Engineer: The target is the usher protein of Haemophilus influenzae: MIDFETKRNRLVLFNLTRTNGELLPMASEAYDEQGQFVGYVVQNGVLFAGGLQQPKGTIKVSWGNGEQNQCHFDYSVNLDNATQMQQYEKVCQ

The starting nanobody is: QLQLVESGGGLVQAGGSMRLSCAASRNVDGFFMGWHRQAPGKQRELVAKISDGGTYYADSVKGRFTISRDNTKNTVYLQMNSLKVEDTAVYYCAAVSILDFRKYWGQGTQVTVSS

The two are predicted to dock like this:
């Protein structure tokens, strides 16, 4: 009964810029080290990371095929603190 | 839960056209929708995707393929023109849910382009 049992992921925001200062494209997809989808980029280069299963690791962000259409960054967050908005500035390289 | 069902695949001659459809089991407004493909012995690759921010196409299909959607039918299309033997693959529909942070896949539809 999916409608009566909603699984909620903690949402962490990452304000991403590339090393050249450009914002990541809207609809870019983020993956953890196991290749699991963990979030997506919205406007202004903000990654909505709602699927993180580990408090730290590396996220790969991809907006197309090939290495020229992806970047990565390391993170360390608190997944147990639901009462605070967690927002970080990261360079995706 | 979202189910995606692809249709429209089959056998087509090189130079021909084909339109794939991906029917979603519920409203997908605001979802990021896409098409991927997997040729024999190769990894699955992104072909096209569509969101409110625009479209993306792989370099190998630009100018030949068009992604579109009809939100009144919860359906995403891939129009494939000027088909090449290299386009032979199983084509998968994908959707990224902005509500539950999940990516959903269809079962795939075979496209075979013969010379």
């Amino acid at each position: 009964m999916i409608d009566f049992e909603t699984k909620r992921n903690r949402l962490v925001l990452f304000n991403l810029t590339r090393t050249n200062g450009e914002l990541l494209p809207m609809a870019s997809e983020a993956y953890d080290e196991q290749g699991q989808f963990v979030g997506y980029v919205v406007q202004n280069g903000v990654l909505f990371a709602g699927g993180l299963q580990q408090p730290k690791g590396t996220i790969k962000v991809s907006w197309g095929n090939g290495e020229q259409n992806q970047c990565h960054f390391d993170y360390s967050v608190n997944l147990d603190n639901a009462t605070q908005m967690q927002q970080y500035e990261k360079v995706c390289q | 839960q979202l189910q995606l069902v692809e249709s429209g695949g089959g056998l087509v001659q090189a130079g021909g056209s084909m339109r794939l459809s991906c029917a979603a089991s519920r409203n997908v407004d605001g979802f990021f929708m896409g098409w991927h493909r997997q040729a024999p012995g190769k990894q699955r690759e992104l072909v096209a995707k569509i969101s409110d921010g625009g479209t993306y196409y792989a370099d190998s299909v630009k100018g030949r393929f068009t992604i579109s959607r009809d939100n009144t039918k919860n359906t995403v299309y891939l129009q494939m023109n000027s088909l090449k033997v290299e386009d032979t693959a199983v084509y998968y529909c994908a959707a990224v849910s902005i509500l539950d942070f999940r990516k959903y896949w269809g079962q795939g539809t075979q496209v075979t382009v013969s010379s």

Analyst: All structures here are modelled, and their binding effects are predicted rather than measured.

Engineer: Numbering each chain sequentially, what does K to P at position 103, in the binder's CDR3, do?

Analyst: The predicted effect is strongly negative. Binder K103 forms a salt bridge with target E29 and a hydrogen bond to target Y31. Proline can supply neither and restricts the backbone, which may be why the mutant cannot be placed reliably. The starting design remains the reference.

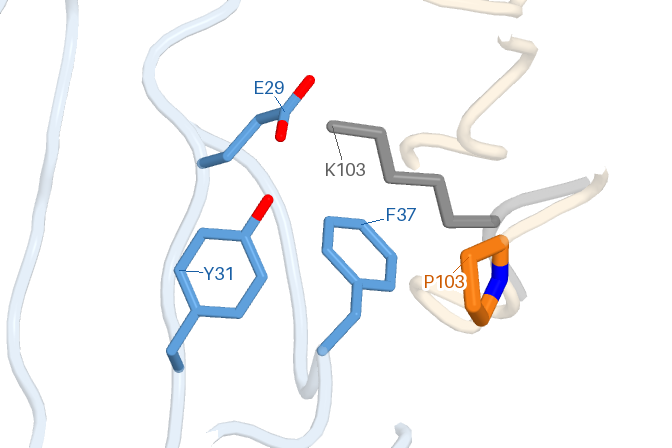
K to P at position 103, overlaid on the reference pose near target E29, Y31 and F37, with the old side chain gray, the new orange and target residues blue. These views use one predicted model apiece and draw its polar contacts as dashes; the text counts only contacts that most of the models share.

Engineer: What about F to L at position 32 in CDR1, with I to L at position 98 in CDR3?

Analyst: The pair is computed to be favorable. Binder L32 keeps target A27 and Y40 and adds E29. Binder L98 spreads across target G39, Y40 and F48, while a backbone hydrogen bond to Y40 now comes from binder G30 instead of position 98. Packing also shifts at binder V96 and F101. The leucines may fit these target strands better, though neither can be credited alone. Both enter the reference.

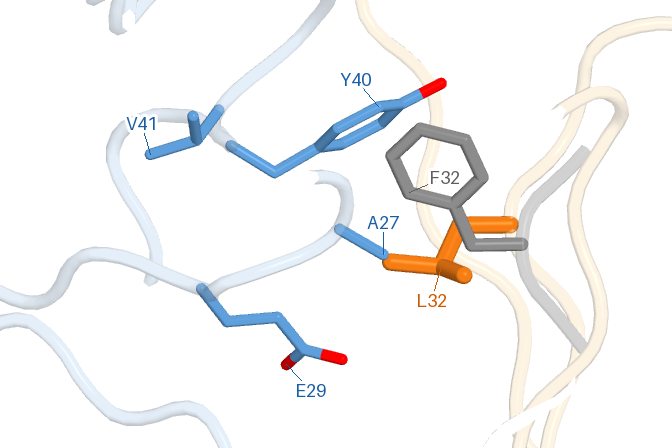
F to L at position 32, beside target A27, E29 and Y40.

Engineer: And L to Y at position 32, with G to Y at position 53 in CDR2?

Analyst: That is expected to reduce affinity sharply. Binder Y32 hydrogen-bonds to the backbone of target A27, and binder Y53 lies against target M26, but position 32 leaves target E29 and binder G30 loses its hydrogen bond. Crowding or lost glycine flexibility could be responsible; the contacts alone do not explain so large a drop.

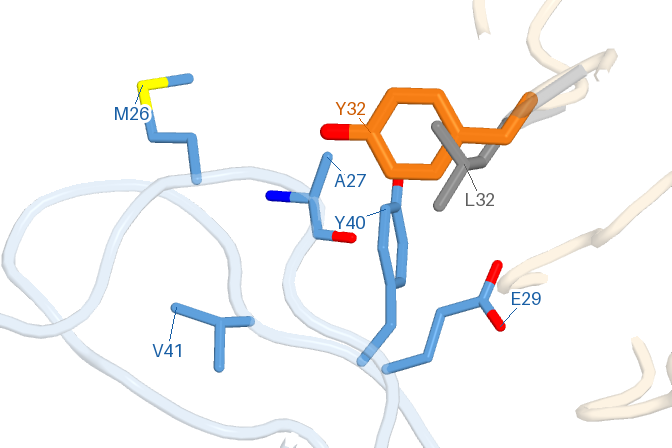
L to Y at position 32, among target M26, A27, E29 and Y40.

Engineer: How does L to G at position 98 fare?

Analyst: Its predicted effect is negative. Leucine covers target G39, Y40 and F48, whereas glycine only grazes Y40. Binder G30, L32 and V96 also lose their contacts with that tyrosine, suggesting that a side chain at position 98 helps seat its neighbors.

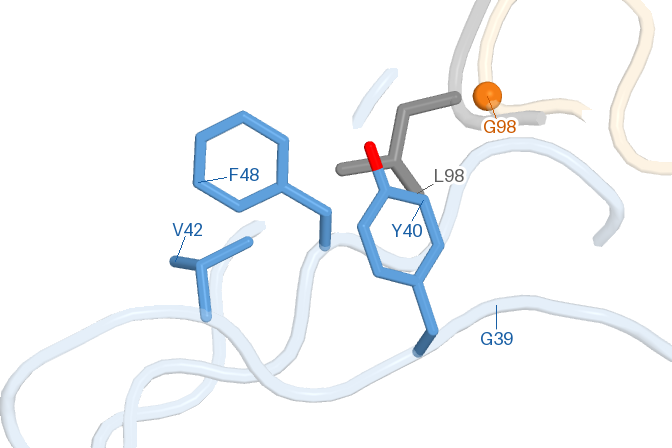
L to G at position 98, facing target G39, Y40 and F48.

Engineer: What follows from R to P at position 102 in CDR3?

Analyst: It is computed to be unfavorable. Arginine only brushes target F37, and proline makes no lasting contact, although binder F101 gains target F37 and V38. With so little direct contact lost, the cost may come from proline reshaping the loop.

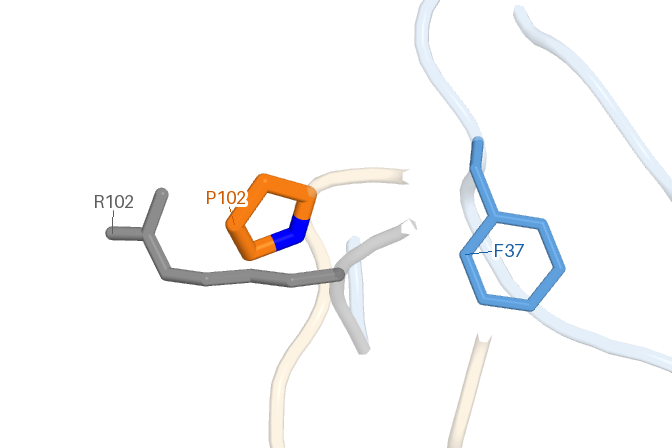
R to P at position 102, near target F37.

Engineer: Suppose G to Y at position 53 comes with K to V at position 103?

Analyst: Affinity is expected to fall steeply, and no dependable binding pose emerges. Valine is short and uncharged, so it cannot reproduce the lysine's bonds to target E29 and Y31. That is a plausible cause, but binder Y53 may contribute too.

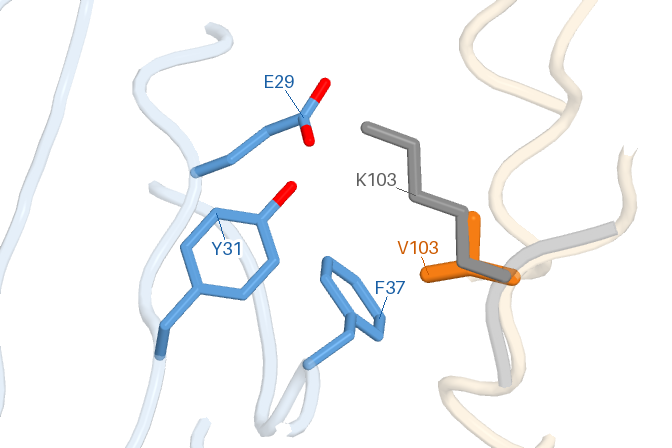
K to V at position 103, overlaid on the reference pose beside target E29, Y31 and F37.

Engineer: What about Y to F at position 56 in CDR2?

Analyst: The predicted effect is strongly negative, leaving the binder's placement uncertain. Only a hydroxyl is removed. Binder Y56 hydrogen-bonds to the backbone of target N65 in the starting design, but has no consistent target contact in the current reference, so the contacts leave this result unexplained.

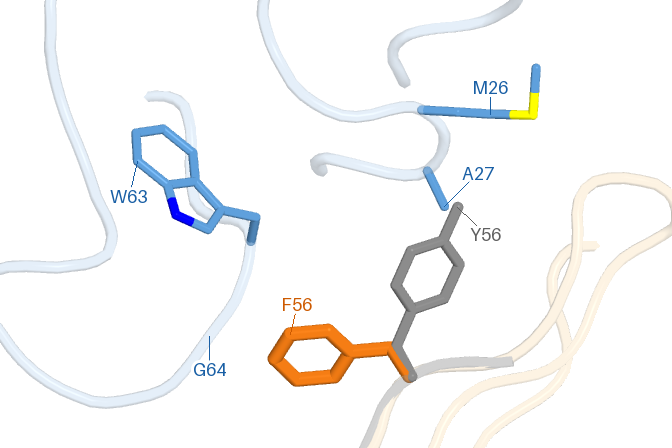
Y to F at position 56, overlaid on the reference pose near target M26, A27, W63 and G64.

Engineer: And S to F at position 97 with K to D at position 103, both in CDR3?

Analyst: Together they are computed to be highly unfavorable, and the model cannot settle on a pose. Aspartate would put a negative charge near target E29, probably turning attraction into repulsion. Phenylalanine also adds bulk where serine just reaches target F37, and the two effects cannot be separated.

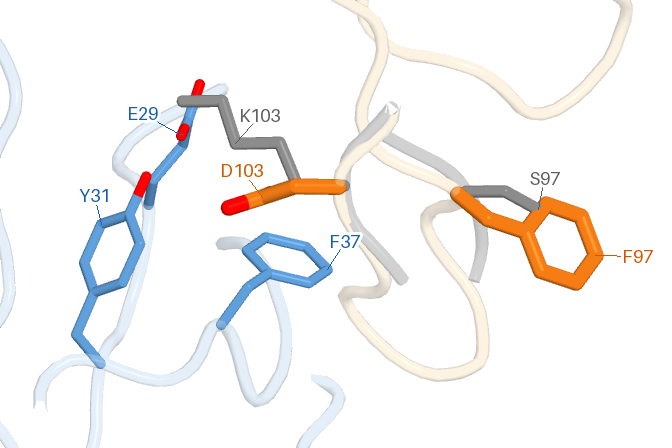
K to D at position 103 and S to F at position 97, overlaid on the reference pose by target E29, Y31 and F37.

Engineer: What does D to Y at position 100 in CDR3 do?

Analyst: The predicted effect is neutral. Aspartate has no stable partner on the target, and tyrosine merely skims N9 in a target loop, so the ring apparently finds little to bury itself against. The reference keeps D100.

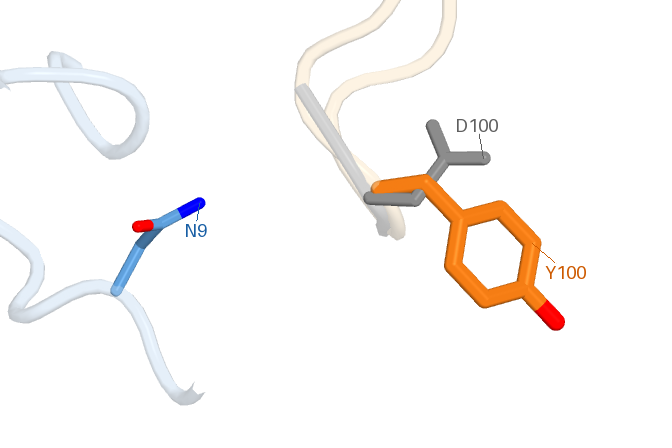
D to Y at position 100, near target N9.

Engineer: How about S to F at position 51 in CDR2?

Analyst: This substitution is expected to enhance affinity. Serine hardly reaches target A27, while phenylalanine rests against both M26 and A27. Covering those nonpolar side chains seems to outweigh losing binder G30's hydrogen bond to target Y40 and binder L32's contact with target E29. F51 joins the reference.

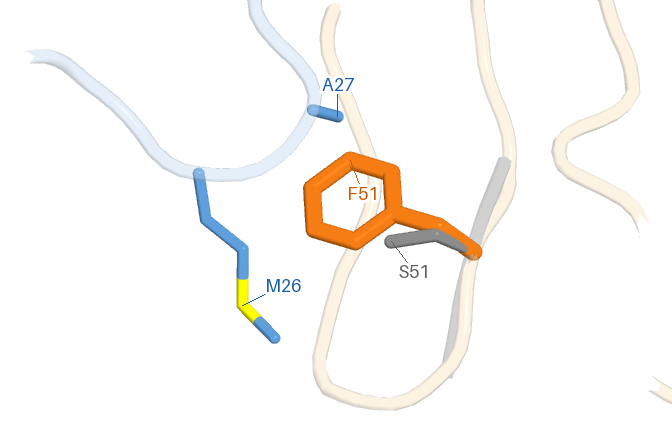
S to F at position 51, beside target M26 and A27.

Engineer: And V to P at position 96 in CDR3?

Analyst: The predicted effect is positive. Proline retains valine's packing against target F37 and Y40 and also reaches E29. Its compact ring seems to suit this strand surface, and it may steady the start of the loop. The reference now carries L32, F51, P96 and L98.

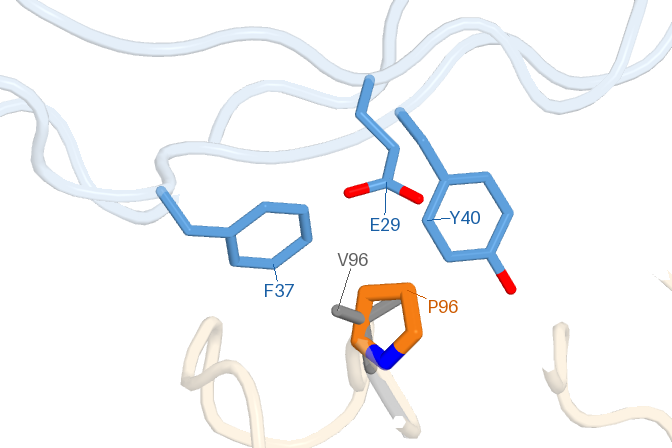
V to P at position 96, facing target E29, F37 and Y40.

Engineer: What happens with F to V at position 101 in CDR3?

Analyst: That mutant is computed to be unfavorable. The phenylalanine spans target N9, L11, G39, A49, G50 and G51. Valine keeps G50 and G51 and picks up V38, but loses the rest. A broad, flat ring probably covers this glycine-rich surface better than a short, branched side chain.

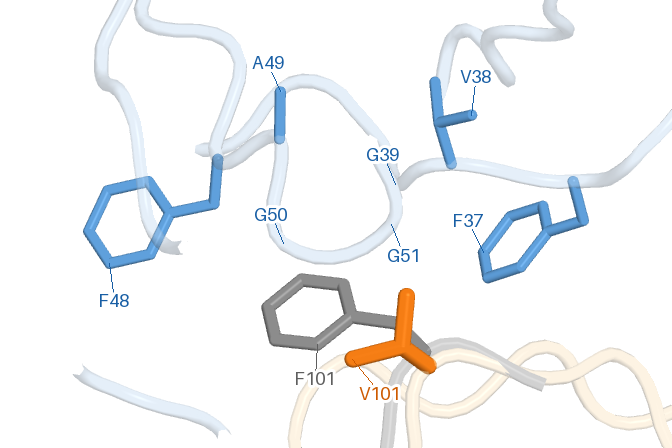
F to V at position 101, among target V38, G39, A49, G50 and G51.

Engineer: What about F to S at position 51 together with D to R at position 100?

Analyst: A large reduction in affinity is expected. Binder R100 gains a salt bridge with target E5, but serine makes only glancing contact with target M26 and A27, and binder F101 loses target G51. The earlier single substitution at position 51 suggests that removing the ring explains part of the cost. Arginine's own effect is not isolated.

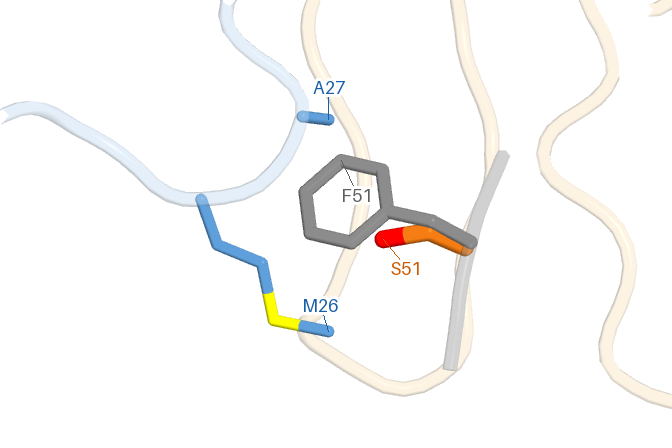
F to S at position 51, beside target M26 and A27.

Engineer: And Y to F at position 56 with S to G at position 97?

Analyst: The combination is computed to be very unfavorable. Binder F56 still meets target G64, but glycine gives up serine's faint contact with target F37. Binder L32, P96 and L98 lose target Y40, E29 and G39, respectively, while binder F101 gains target Y40 and F48. Glycine may loosen CDR3, though F56 alone already carries a heavy predicted penalty in an earlier reference.

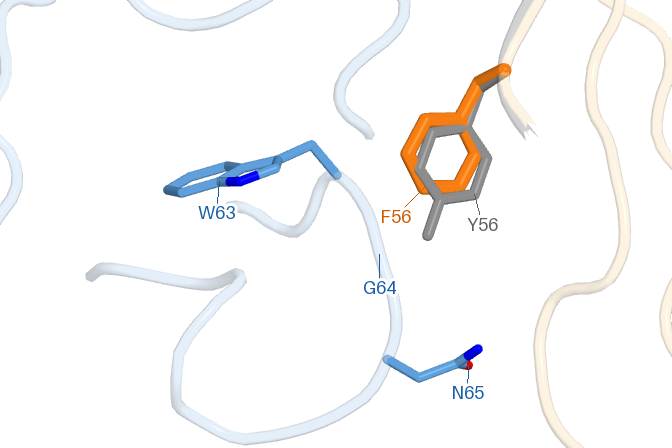
Y to F at position 56, near target W63, G64 and N65.

Engineer: How do P to A at position 96 and L to F at position 98 fare together?

Analyst: Their predicted effect is negative. Alanine keeps only target F37, phenylalanine keeps only target Y40, and binder F101 trades target G39 and G51 for F48. Either substitution could be responsible, but the larger side chain at position 98 touches less of the target, suggesting that shape matters more than size there.

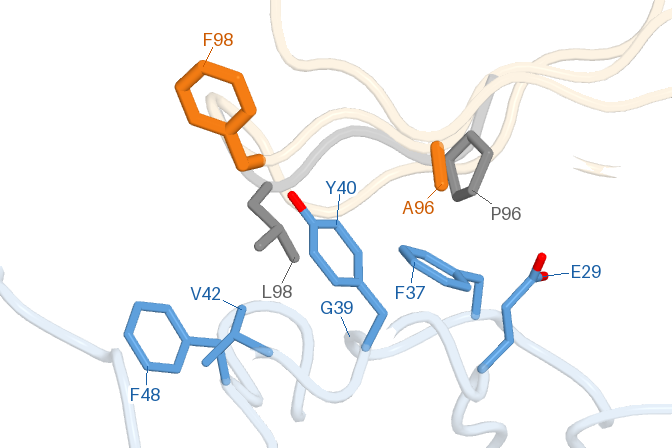
P to A at position 96 and L to F at position 98, facing target E29, F37, G39, Y40 and F48.

Engineer: What does S to T at position 97 do?

Analyst: Affinity is expected to stay about the same. Both side chains lightly touch target F37, so the added methyl group seems to offer little. Binder P96 loses its packing against target Y40 without an evident cost. The reference retains S97.

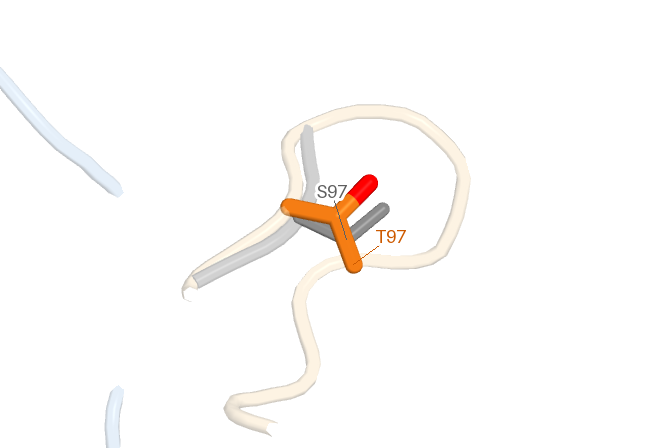
S to T at position 97, with no target residue close enough to draw.

Engineer: And Y to E at position 56 with D to R at position 100?

Analyst: This pair is computed to be unfavorable. Glutamate loses the ring's contact with target G64, and arginine, like aspartate, only grazes target N9, without the earlier bridge to target E5. Binder K49 also loses its salt bridge with target E29, and binder F101 its contact with target G51. These losses plausibly add up, but cannot be assigned to one substitution.

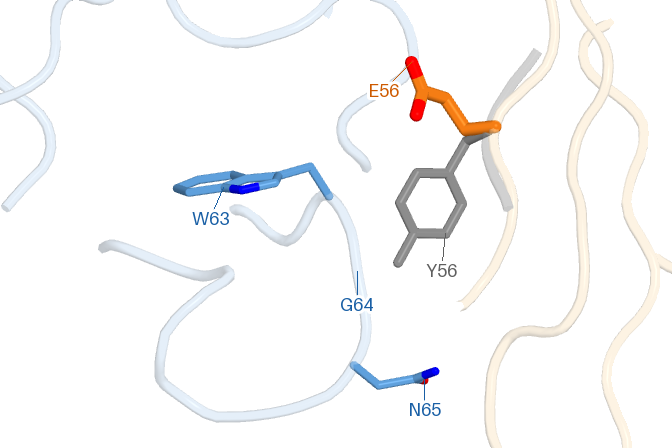
Y to E at position 56, near target W63, G64 and N65.

Engineer: What about F to I at position 101?

Analyst: It is expected to reduce affinity. Isoleucine sits against target F37, V38 and G50, giving up N9, L11, G39, A49 and G51. As with valine, being hydrophobic appears insufficient without the ring's reach and flat face.

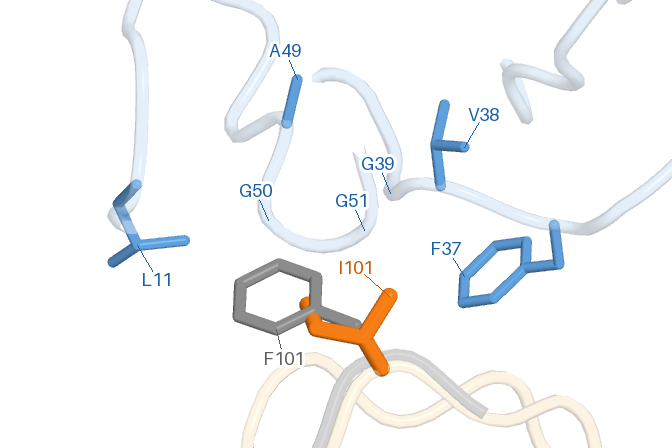
F to I at position 101, among target L11, F37, V38, G39, A49, G50 and G51.

Engineer: Which design ranks best overall?

Analyst: The one combining F to L at position 32, S to F at position 51, V to P at position 96 and I to L at position 98. It is computed to be far more favorable than the start, with a confidently modelled interface.

Its sequence is: QLQLVESGGGLVQAGGSMRLSCAASRNVDGFLMGWHRQAPGKQRELVAKIFDGGTYYADSVKGRFTISRDNTKNTVYLQMNSLKVEDTAVYYCAAPSLLDFRKYWGQGTQVTVSS

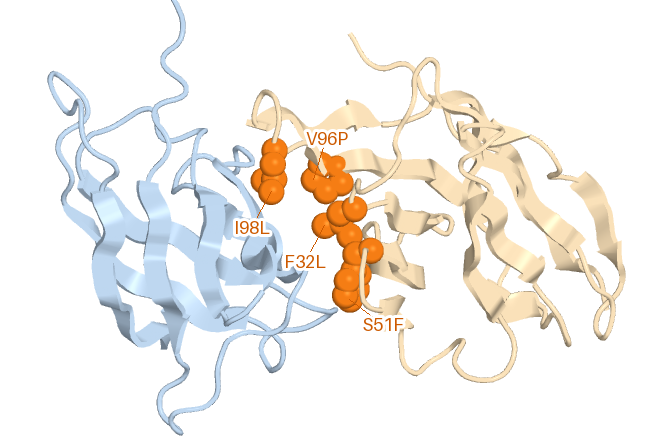
The whole final complex, with the target pale blue, the binder pale orange and side chains that differ from the start as orange spheres.

Engineer: What does this target want from a binder?

Analyst: The predictions favor closely fitted nonpolar packing alongside positive charge at target E29. Binder L32, P96 and L98 gather around target Y40, though the leucines' benefit is seen only as a pair. Phenylalanine is favored at binder position 51, over target M26 and A27, and at position 101, across the patch around target L11, G39 and G50. Binder K49 and K103 both pair with target E29, while hydrogen-bonding to the target's A27 backbone and Y31, respectively. Tyrosine is preferred at binder position 56, against target G64, for reasons the contacts do not settle, and the backbone of framework L46 bonds to neighboring target N65.

The predictions argue against replacing binder K103 or Y56, stripping the side chain at position 51 or 98, and putting valine or isoleucine at 101. Tyrosine at 53 is suspect, but appears only in paired substitutions. Proline depends on location, being favored at 96 and disfavored at 102, while threonine at 97 and tyrosine at 100 are tolerated without predicted gain.